# A nanobody against a Bacteroidales cofactor biosynthesis domain

A phenylalanine sat on a β-strand between a serine and a glutamate, with helices nearby. It marked a site on the target, a dinitrogenase iron-molybdenum cofactor biosynthesis domain-containing protein from Bacteroidales. The binder was a 125-residue nanobody, numbered sequentially rather than by an antibody scheme. All structures and binding changes here were predicted by computer, and none was measured.

Target sequence: MYRIAIASSNGENVDLHFAQAASFLIYEITKDGVDFIDDRPVVLPEKEHVHNEENMDAVIELLNDCVAVFVLKIGMRSSRQLYARGLKSFEVSYPLHHIFRTLVDNLQRGKIKVL

Starting nanobody: QVQLVESGGGSVQAGGSLRLSCAASGKTDSISRMGWFRQAPGKEREGVAALLTLFNQPYYADSVKGRFTVSLDNAKNTVYLQMNSLKPEDTALYYCAAHLSAYSFDQLSDAVDYWGQGTQVTVSA

Predicted starting complex, target first:
Amino acid sequence: MYRIAIASSNGENVDLHFAQAASFLIYEITKDGVDFIDDRPVVLPEKEHVHNEENMDAVIELLNDCVAVFVLKIGMRSSRQLYARGLKSFEVSYPLHHIFRTLVDNLQRGKIKVL
Amino acid sequence: QVQLVESGGGSVQAGGSLRLSCAASGKTDSISRMGWFRQAPGKEREGVAALLTLFNQPYYADSVKGRFTVSLDNAKNTVYLQMNSLKPEDTALYYCAAHLSAYSFDQLSDAVDYWGQGTQVTVSA
């Protein structure tokens, strides 16, 4: 099993840019299905409205139990910084249920690469 | 630690078809996106098509949409590029590419982690 973070305003679609997401929805993926874990707000310095390089440590700490983040858009530099710290980023616009089915099916099929 | 081997290049007259193959070996479970780039003489290398492997989601350059199809055989770790309705301007050296990051297609050149050696496609008028 593993955890993922999703940038979603409504819990149904990936619809938020990484830099503009005020929070991330956390889900745990198992062979039996998907469990909602929590909604983790991003706490930024008061003068900043978006994520940047100086804020990347805070986001990585916030998502330190996750292996992947699903967002509508992410800059290449941010994506590479996340990857270097063990967090894969996926730029997608799918409904969450499509993501969940794909990931659960991969676990049920015993695939080595689940992400 | 990923090796990419292209095949299927060749010469064809305009309007013809070719199918390129790229077999991946090594630590292929680390690959998030596979795709194709091309470079014509005197031009910069450009992205042609890519596939987000987790979701089997294709992306295409505007110049090839509707003519080219990228697909993946997961059992063989092989990505294909079916090229139909070929034009002389499609003449180029075609490279297979693999990405560890699932970044957007329009920035693939900066995110490419492994390249193949290339296969020549020549389209005569």

Each design was made from, and compared with, the best one so far, called the reference. Mutations always belong to the nanobody, and CDR1 to CDR3 are its binding loops. The first reference was the starting sequence, which could not be placed reliably on the target.

## Design 1: p.Phe55Leu

The binder bearing p.Phe55Leu was predicted to stick to the target less well than the reference. This CDR2 position stayed hydrophobic but traded its aromatic ring for a smaller, branched side chain. Neither version had a trustworthy placement, so contacts could not explain the decline. Phe55 was kept.

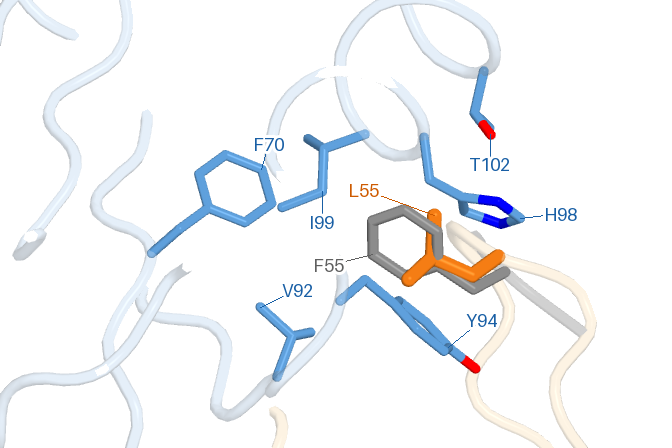
p.Phe55Leu near target Phe70, Tyr94 and Ile99, with the old side chain gray, the new one orange and target residues blue. Dashes in these pictures mark polar contacts in a single prediction; the text goes by what most predictions agree on, which may be fewer bonds.

## Design 2: p.Ser104Ala

With p.Ser104Ala, the binder was expected to hold the target about as firmly. Alanine removed a hydroxyl from CDR3 while keeping the side chain small. The binding mode remained uncertain, and the serine stayed.

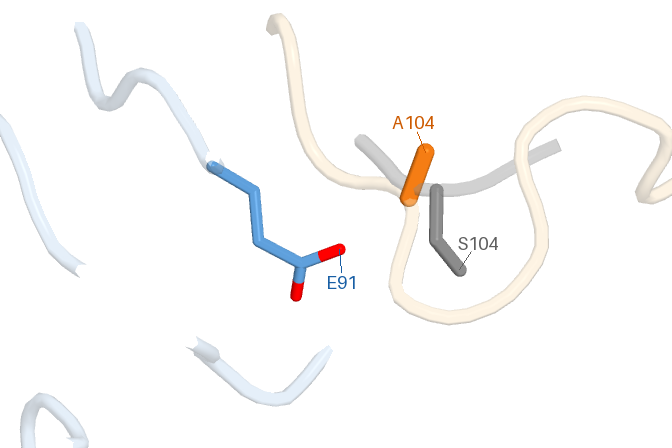
p.Ser104Ala beside target Glu91.

## Design 3: p.Asp110Gly

A look at p.Asp110Gly showed that it hardly moved predicted binding. It took a negative charge out of CDR3 and allowed the backbone more freedom, but the nanobody still found no definite position. The reference was unchanged.

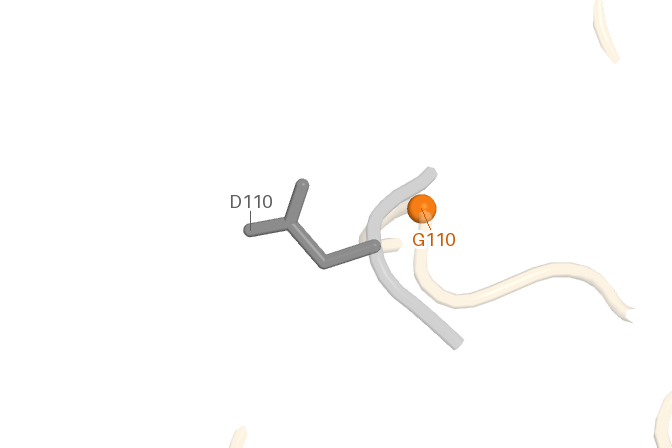
p.Asp110Gly, with the old binder overlaid on the new pose and no target residue near enough to draw.

## Design 4: p.Leu54Phe

Relative to the reference, p.Leu54Phe reduced modelled binding. Phenylalanine put a larger, more rigid group next to Phe55 in CDR2. The extra bulk may have been awkward, though no reliable contacts were available to show it. Leu54 was retained.

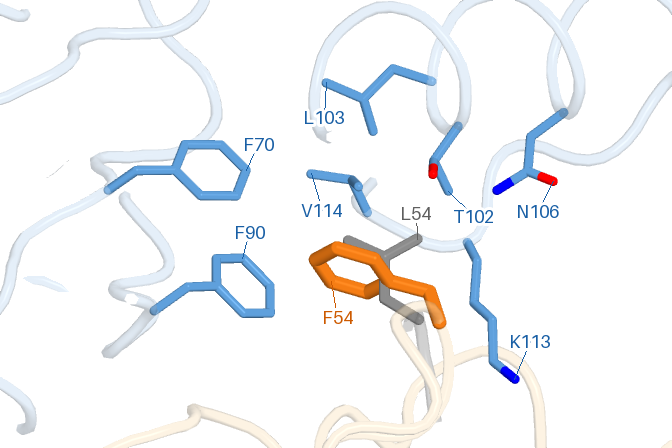
p.Leu54Phe among target Phe70, Phe90, Leu103 and Asn106.

## Design 5: p.Gln57Tyr and p.Gln107Leu

The predicted effect of p.Gln57Tyr with p.Gln107Leu was unfavorable. Two polar amides gave way to more hydrophobic groups, an aromatic ring in CDR2 and an aliphatic chain in CDR3. The complex stayed ill-defined, neither mutation could be singled out, and both were dropped.

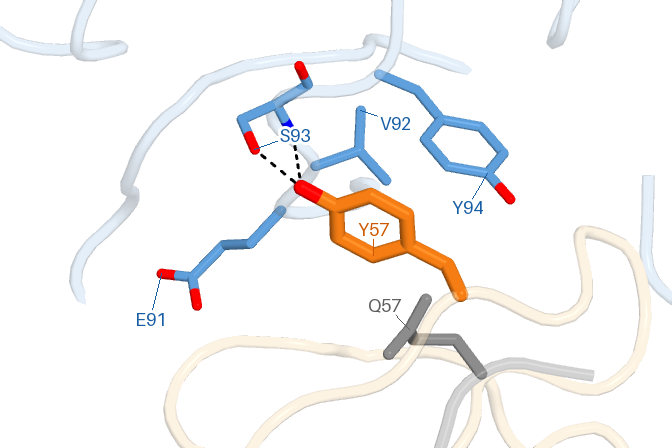
p.Gln57Tyr near target Glu91, Val92, Ser93 and Tyr94.

## Design 6: p.Ser104His

The binder bearing p.Ser104His was computed to stick less well than the reference. Histidine can form hydrogen bonds, as serine can, but needs much more room. Since alanine had been tolerated, size was a possible cause, although the placement was too uncertain to confirm this. Ser104 remained.

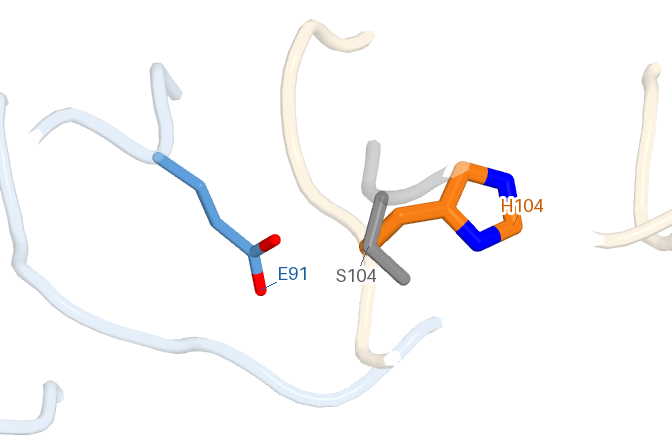
p.Ser104His beside target Glu91.

## Design 7: p.Asp29Lys, p.Ser30Asn and p.Leu100Arg

With p.Asp29Lys, p.Ser30Asn and p.Leu100Arg, the binder was predicted to hold the target less firmly. The first two changed CDR1 and the third CDR3, together making the nanobody distinctly more positive. No dependable interface emerged to connect that charge with the result, and the set was discarded.

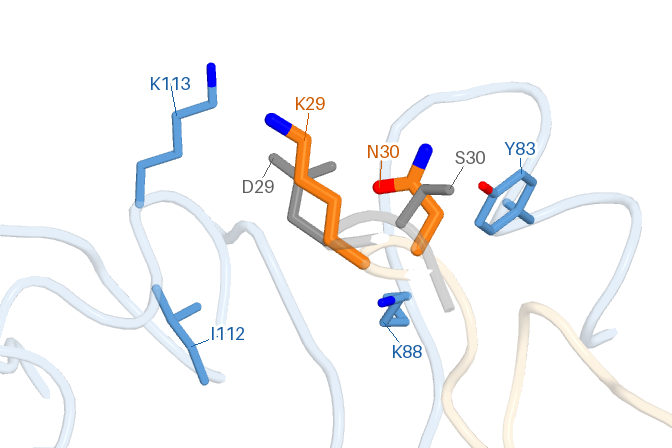
p.Asp29Lys and p.Ser30Asn near target Tyr83, Lys88 and Lys113.

## Design 8: p.Phe55Lys

A look at p.Phe55Lys showed that it impaired predicted binding. A flexible, charged chain replaced the CDR2 ring. Leucine and lysine had now both fallen short, suggesting that the ring mattered, though the uncertain structures could not say how. Phe55 stayed.

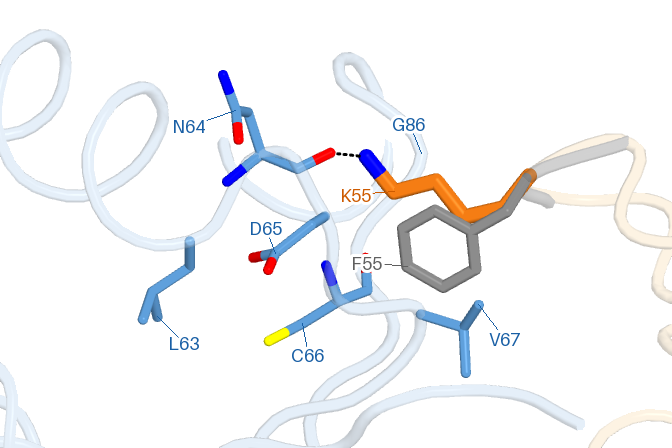
p.Phe55Lys near target Asn64, Asp65 and Val67, with the old binder overlaid on the new pose.

## Design 9: p.Ser30Arg and p.Ser104Leu

The combination of p.Ser30Arg and p.Ser104Leu reduced modelled binding. Two small serines became a long cation in CDR1 and a bulky hydrophobe in CDR3. This fitted a size limit at position 104, but the arginine could equally have been responsible, and the contacts were again unreliable. Neither was kept.

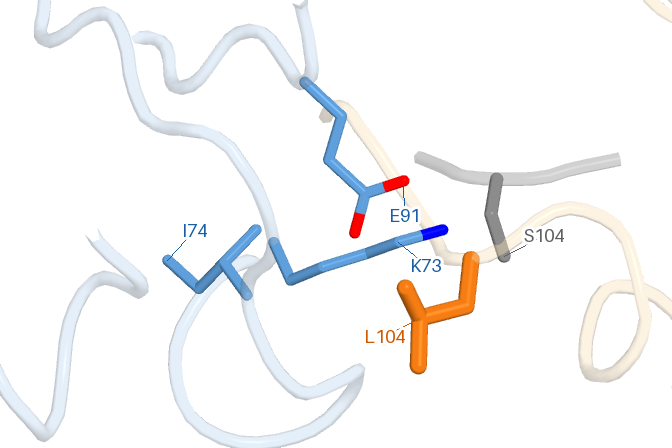
p.Ser104Leu near target Lys73, Ile74 and Glu91.

## Design 10: p.Ala102Met and p.Tyr103Leu

For p.Ala102Met with p.Tyr103Leu, the computed verdict was unfavorable. One CDR3 side chain grew while its neighbor lost a ring and a hydroxyl. No credible binding mode was available to explain the loss, and the starting sequence remained the reference.

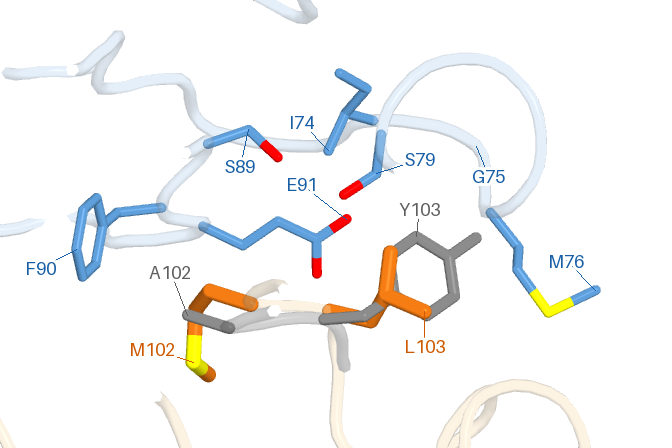
p.Tyr103Leu and p.Ala102Met near target Met76, Ser79, Phe90 and Glu91.

## Design 11: p.Thr53Ile and p.Ser101Asp

The binder bearing p.Thr53Ile and p.Ser101Asp was predicted to stick far better than the reference, and it took up a well-defined position. In CDR3, Asp101 hydrogen-bonded to target Ser79 and lay against Tyr83, both helical residues. A carboxylate is a good acceptor for a serine hydroxyl, so this may have helped locate the loop.

Ile53, in CDR2, made no lasting contact with the target, but it could have shaped its own loop, and the credit could not be divided. Nearby, the nanobody's Phe55 nestled among target Phe70, Phe90, Tyr94, Ile99 and Thr102. This design became the reference.

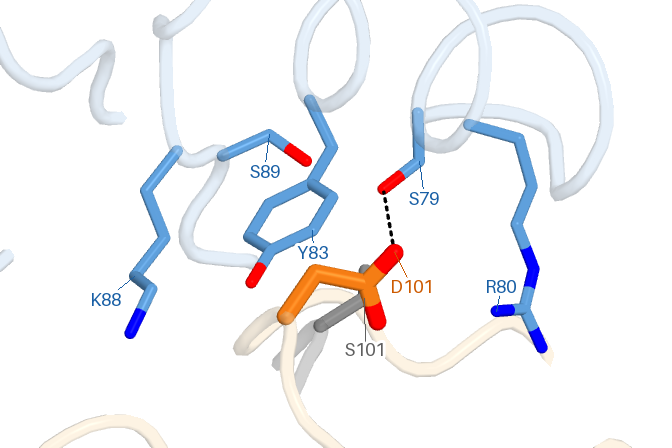
p.Ser101Asp among target Ser79, Arg80, Tyr83, Lys88 and Ser89.

## Design 12: p.Phe55Tyr and p.Leu100His

With p.Phe55Tyr and p.Leu100His, the binder was expected to hold the target far less firmly, and it docked differently. Tyr55 left the largely hydrophobic patch that Phe55 had occupied, resting instead against target Tyr83, Lys88 and Phe90 and hydrogen-bonding to Ser89. In CDR3, His100 lost the contact that Leu100 had made with target Tyr83.

Both mutations added polarity where nonpolar side chains had been packing, a plausible cost because buried polar groups need partners. Either could have driven the shift, and both were dropped.

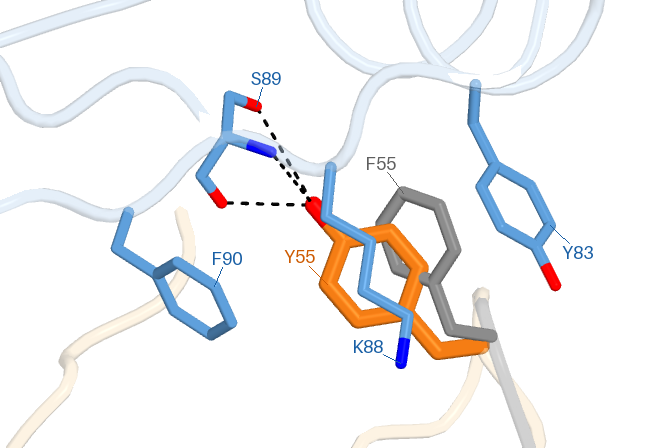
p.Phe55Tyr near target Tyr83, Lys88, Ser89 and Phe90, with the old binder overlaid on the new pose.

## Design 13: p.Leu100Phe, p.Ser104Thr and p.Ala111Glu

A look at p.Leu100Phe, p.Ser104Thr and p.Ala111Glu, all in CDR3, showed that together they impaired predicted binding. Phe100 gave up leucine's packing against target Tyr83 and only grazed Lys88. Where the backbone of Ser104 had hydrogen-bonded to target Glu91, Thr104 bonded to that residue's backbone and packed against it. Glu111 formed a salt bridge with target Arg80, replacing a backbone hydrogen bond from Ala111.

The lost packing may have outweighed the new charge pair, but no mutation was isolated. The reference stood.

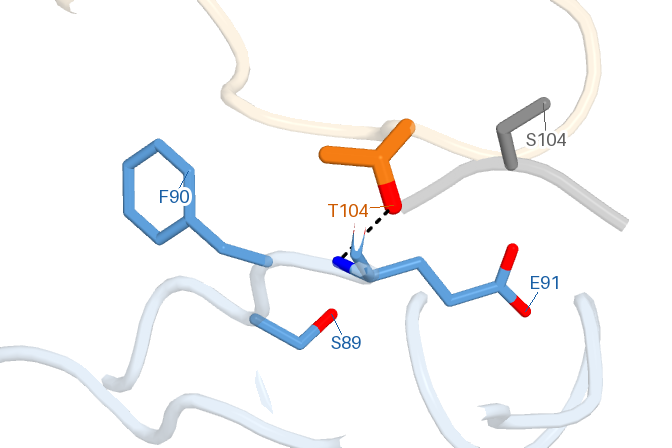
p.Ser104Thr beside target Ser89, Phe90 and Glu91.

## Design 14: p.Ser104Gly

Relative to the reference, p.Ser104Gly did essentially nothing to modelled binding. The backbone hydrogen bond to target Glu91 disappeared, leaving glycine in faint contact with Ile74 and Glu91. That bond was apparently dispensable. Together with the alanine and histidine results, this suggested that smallness mattered more here than the hydroxyl. Serine was kept.

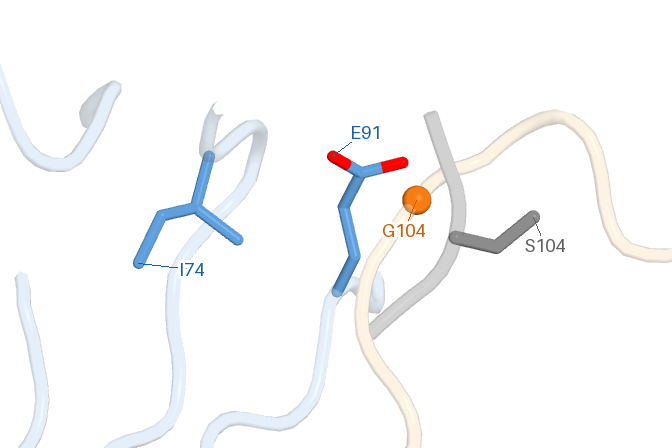
p.Ser104Gly near target Ile74 and Glu91.

## Design 15: p.Leu52Phe

The predicted effect of p.Leu52Phe was strongly unfavorable. Leu52, in CDR2, had only brushed target Phe90, Val92 and Tyr94, yet with phenylalanine the nanobody could no longer be placed reliably. Light contact evidently did not guarantee spare room: the ring may have crowded the interface or distorted its own loop. Leu52 stayed.

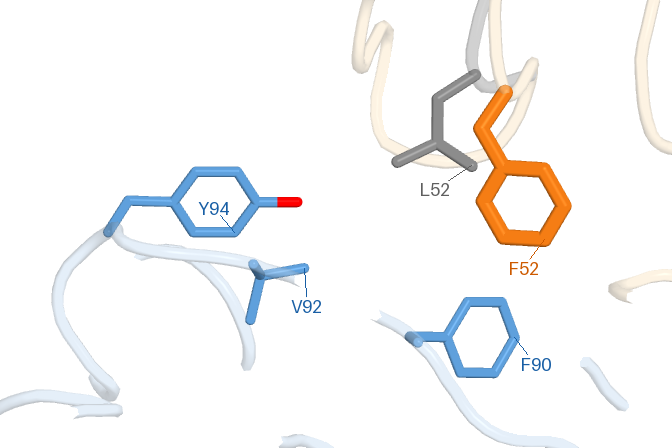
p.Leu52Phe near target Phe90, Val92 and Tyr94.

## Design 16: p.His99Gly

The binder bearing p.His99Gly was computed to stick better than the reference. Neither histidine nor glycine at this position near the start of CDR3 touched the target consistently, but further along the loop Ser104 gained packing against target Glu91. The benefit was probably indirect, perhaps because removing the ring let the loop settle differently. This became the reference.

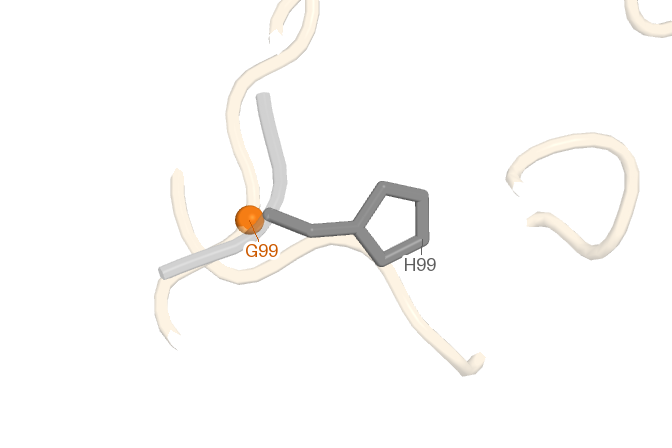
p.His99Gly, with no target residue near enough to draw.

## Design 17: p.Ala111Gly

With p.Ala111Gly, the binder was predicted to hold the target about as firmly. The backbone hydrogen bond from this CDR3 position to target Arg80 gave way to glancing contacts with Met76 and Arg80, and Ser104 lost its packing on Glu91. Neither interaction seemed essential. The mutation was not adopted.

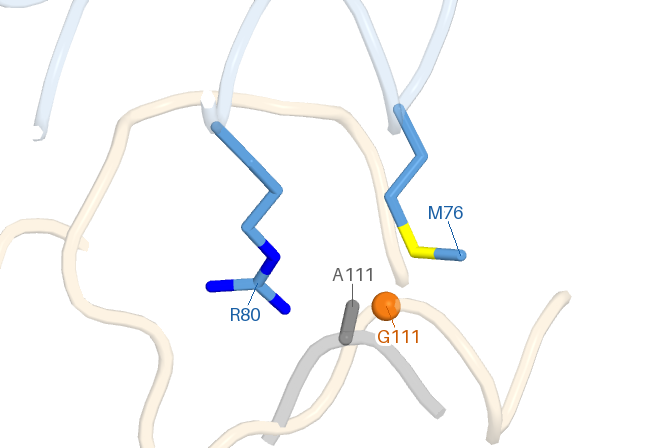
p.Ala111Gly near target Met76 and Arg80.

## Design 18: p.Ser30Asp, p.Arg33Met and p.Leu108Trp

A look at p.Ser30Asp, p.Arg33Met and p.Leu108Trp showed that together they improved predicted binding. In CDR1, Ser30 had merely skimmed target Tyr83 and Lys88. Asp30 packed against Tyr83, hydrogen-bonded to it, and used its backbone to bond to Lys88. An acid plausibly suited a spot that offered a phenolic hydroxyl and a nearby positive charge.

Positions 33 in CDR1 and 108 in CDR3 made no persistent target contact before or after, though indirect effects remained possible. Elsewhere, Asp101 gained a hydrogen bond to the backbone of target Ser89 and Tyr103 gained one to Ser79, while Ser104 stopped packing on Glu91. All three mutations entered the reference, sharing the credit.

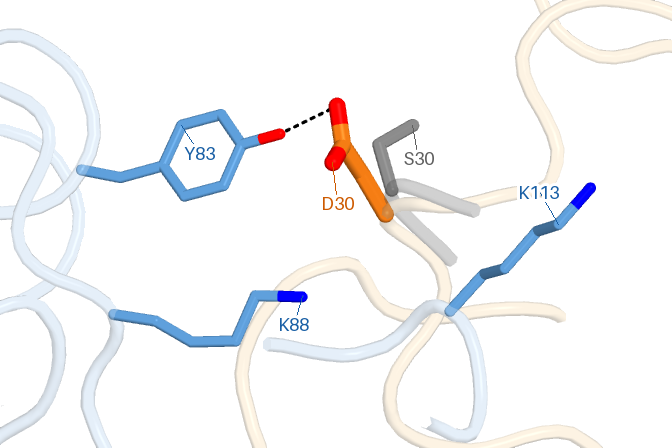
p.Ser30Asp near target Tyr83, Lys88 and Lys113.

## Design 19: p.Ala111Gly

Made on this new reference, p.Ala111Gly improved modelled binding. Alanine and glycine both touched target Met76 and Arg80 only lightly, and Asp101 lost its hydrogen bond to Ser79, so the contacts did not explain the gain. The same mutation had been neutral in design 17, which suggested that its effect depended on the surrounding sequence. It was kept.

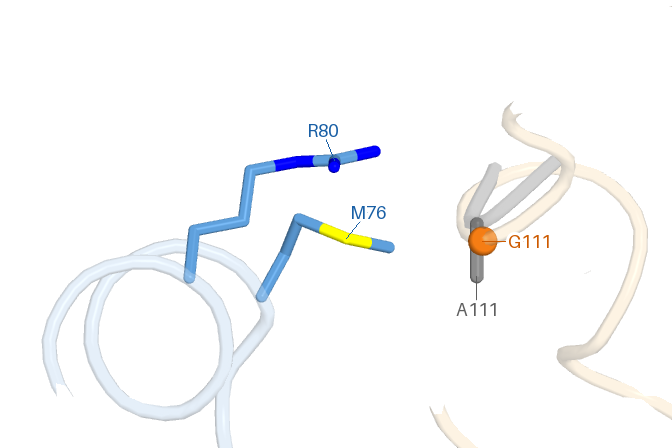
p.Ala111Gly beside target Met76 and Arg80.

## The resulting nanobody

Design 19 was the best overall, with a confidently modelled interface and far better predicted binding than the start. It carried p.Ser30Asp, p.Arg33Met, p.Thr53Ile, p.His99Gly, p.Ser101Asp, p.Leu108Trp and p.Ala111Gly.

Final nanobody: QVQLVESGGGSVQAGGSLRLSCAASGKTDDISMMGWFRQAPGKEREGVAALLILFNQPYYADSVKGRFTVSLDNAKNTVYLQMNSLKPEDTALYYCAAGLDAYSFDQWSDGVDYWGQGTQVTVSA

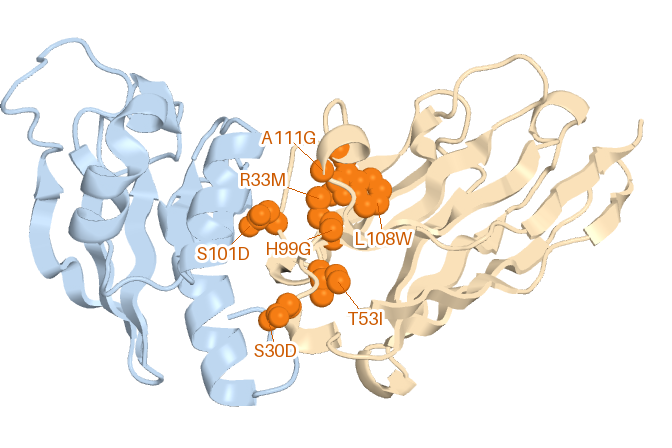
The final complex, with the target pale blue, the nanobody pale orange and side chains that differ from the start shown as orange spheres.

## What the predictions favored

The target's hydrophobic surface called for closely fitted nonpolar side chains in CDR2. Leu52 and Leu54 packed on target Phe90, with Leu54 also reaching Leu103, Asn106 and Leu115, while Phe55 met Phe70, Tyr94, Ile99 and Thr102. Phenylalanine at 52 or 54 was disfavored, as was every design that replaced Phe55.

CDR3 followed the target's strand, with Ala102 making backbone hydrogen bonds to Ser89 and Glu91. The predictions favored leucine at 100 and aspartate at 101 against target Tyr83, tyrosine at 103 beside Met76 and Ser79, and a small residue at 104 next to Glu91. Glycine suited positions 99 and, in the final background, 111.

Polar and acidic side chains completed the interface. Asp30 bonded to target Tyr83, Ser32 to Lys88 and Gln107 to Lys73, while Asp29 lay against Lys113 and Asp113 paired with Arg80. Every design that added a lysine or arginine fared worse, although none had a reliable pose and most contained other mutations. Overall, the predictions favored preserving the snug hydrophobic contacts, surrounding them with acids and hydrogen-bonding groups, and avoiding added positive charge or extra bulk at positions 52, 54 and 104.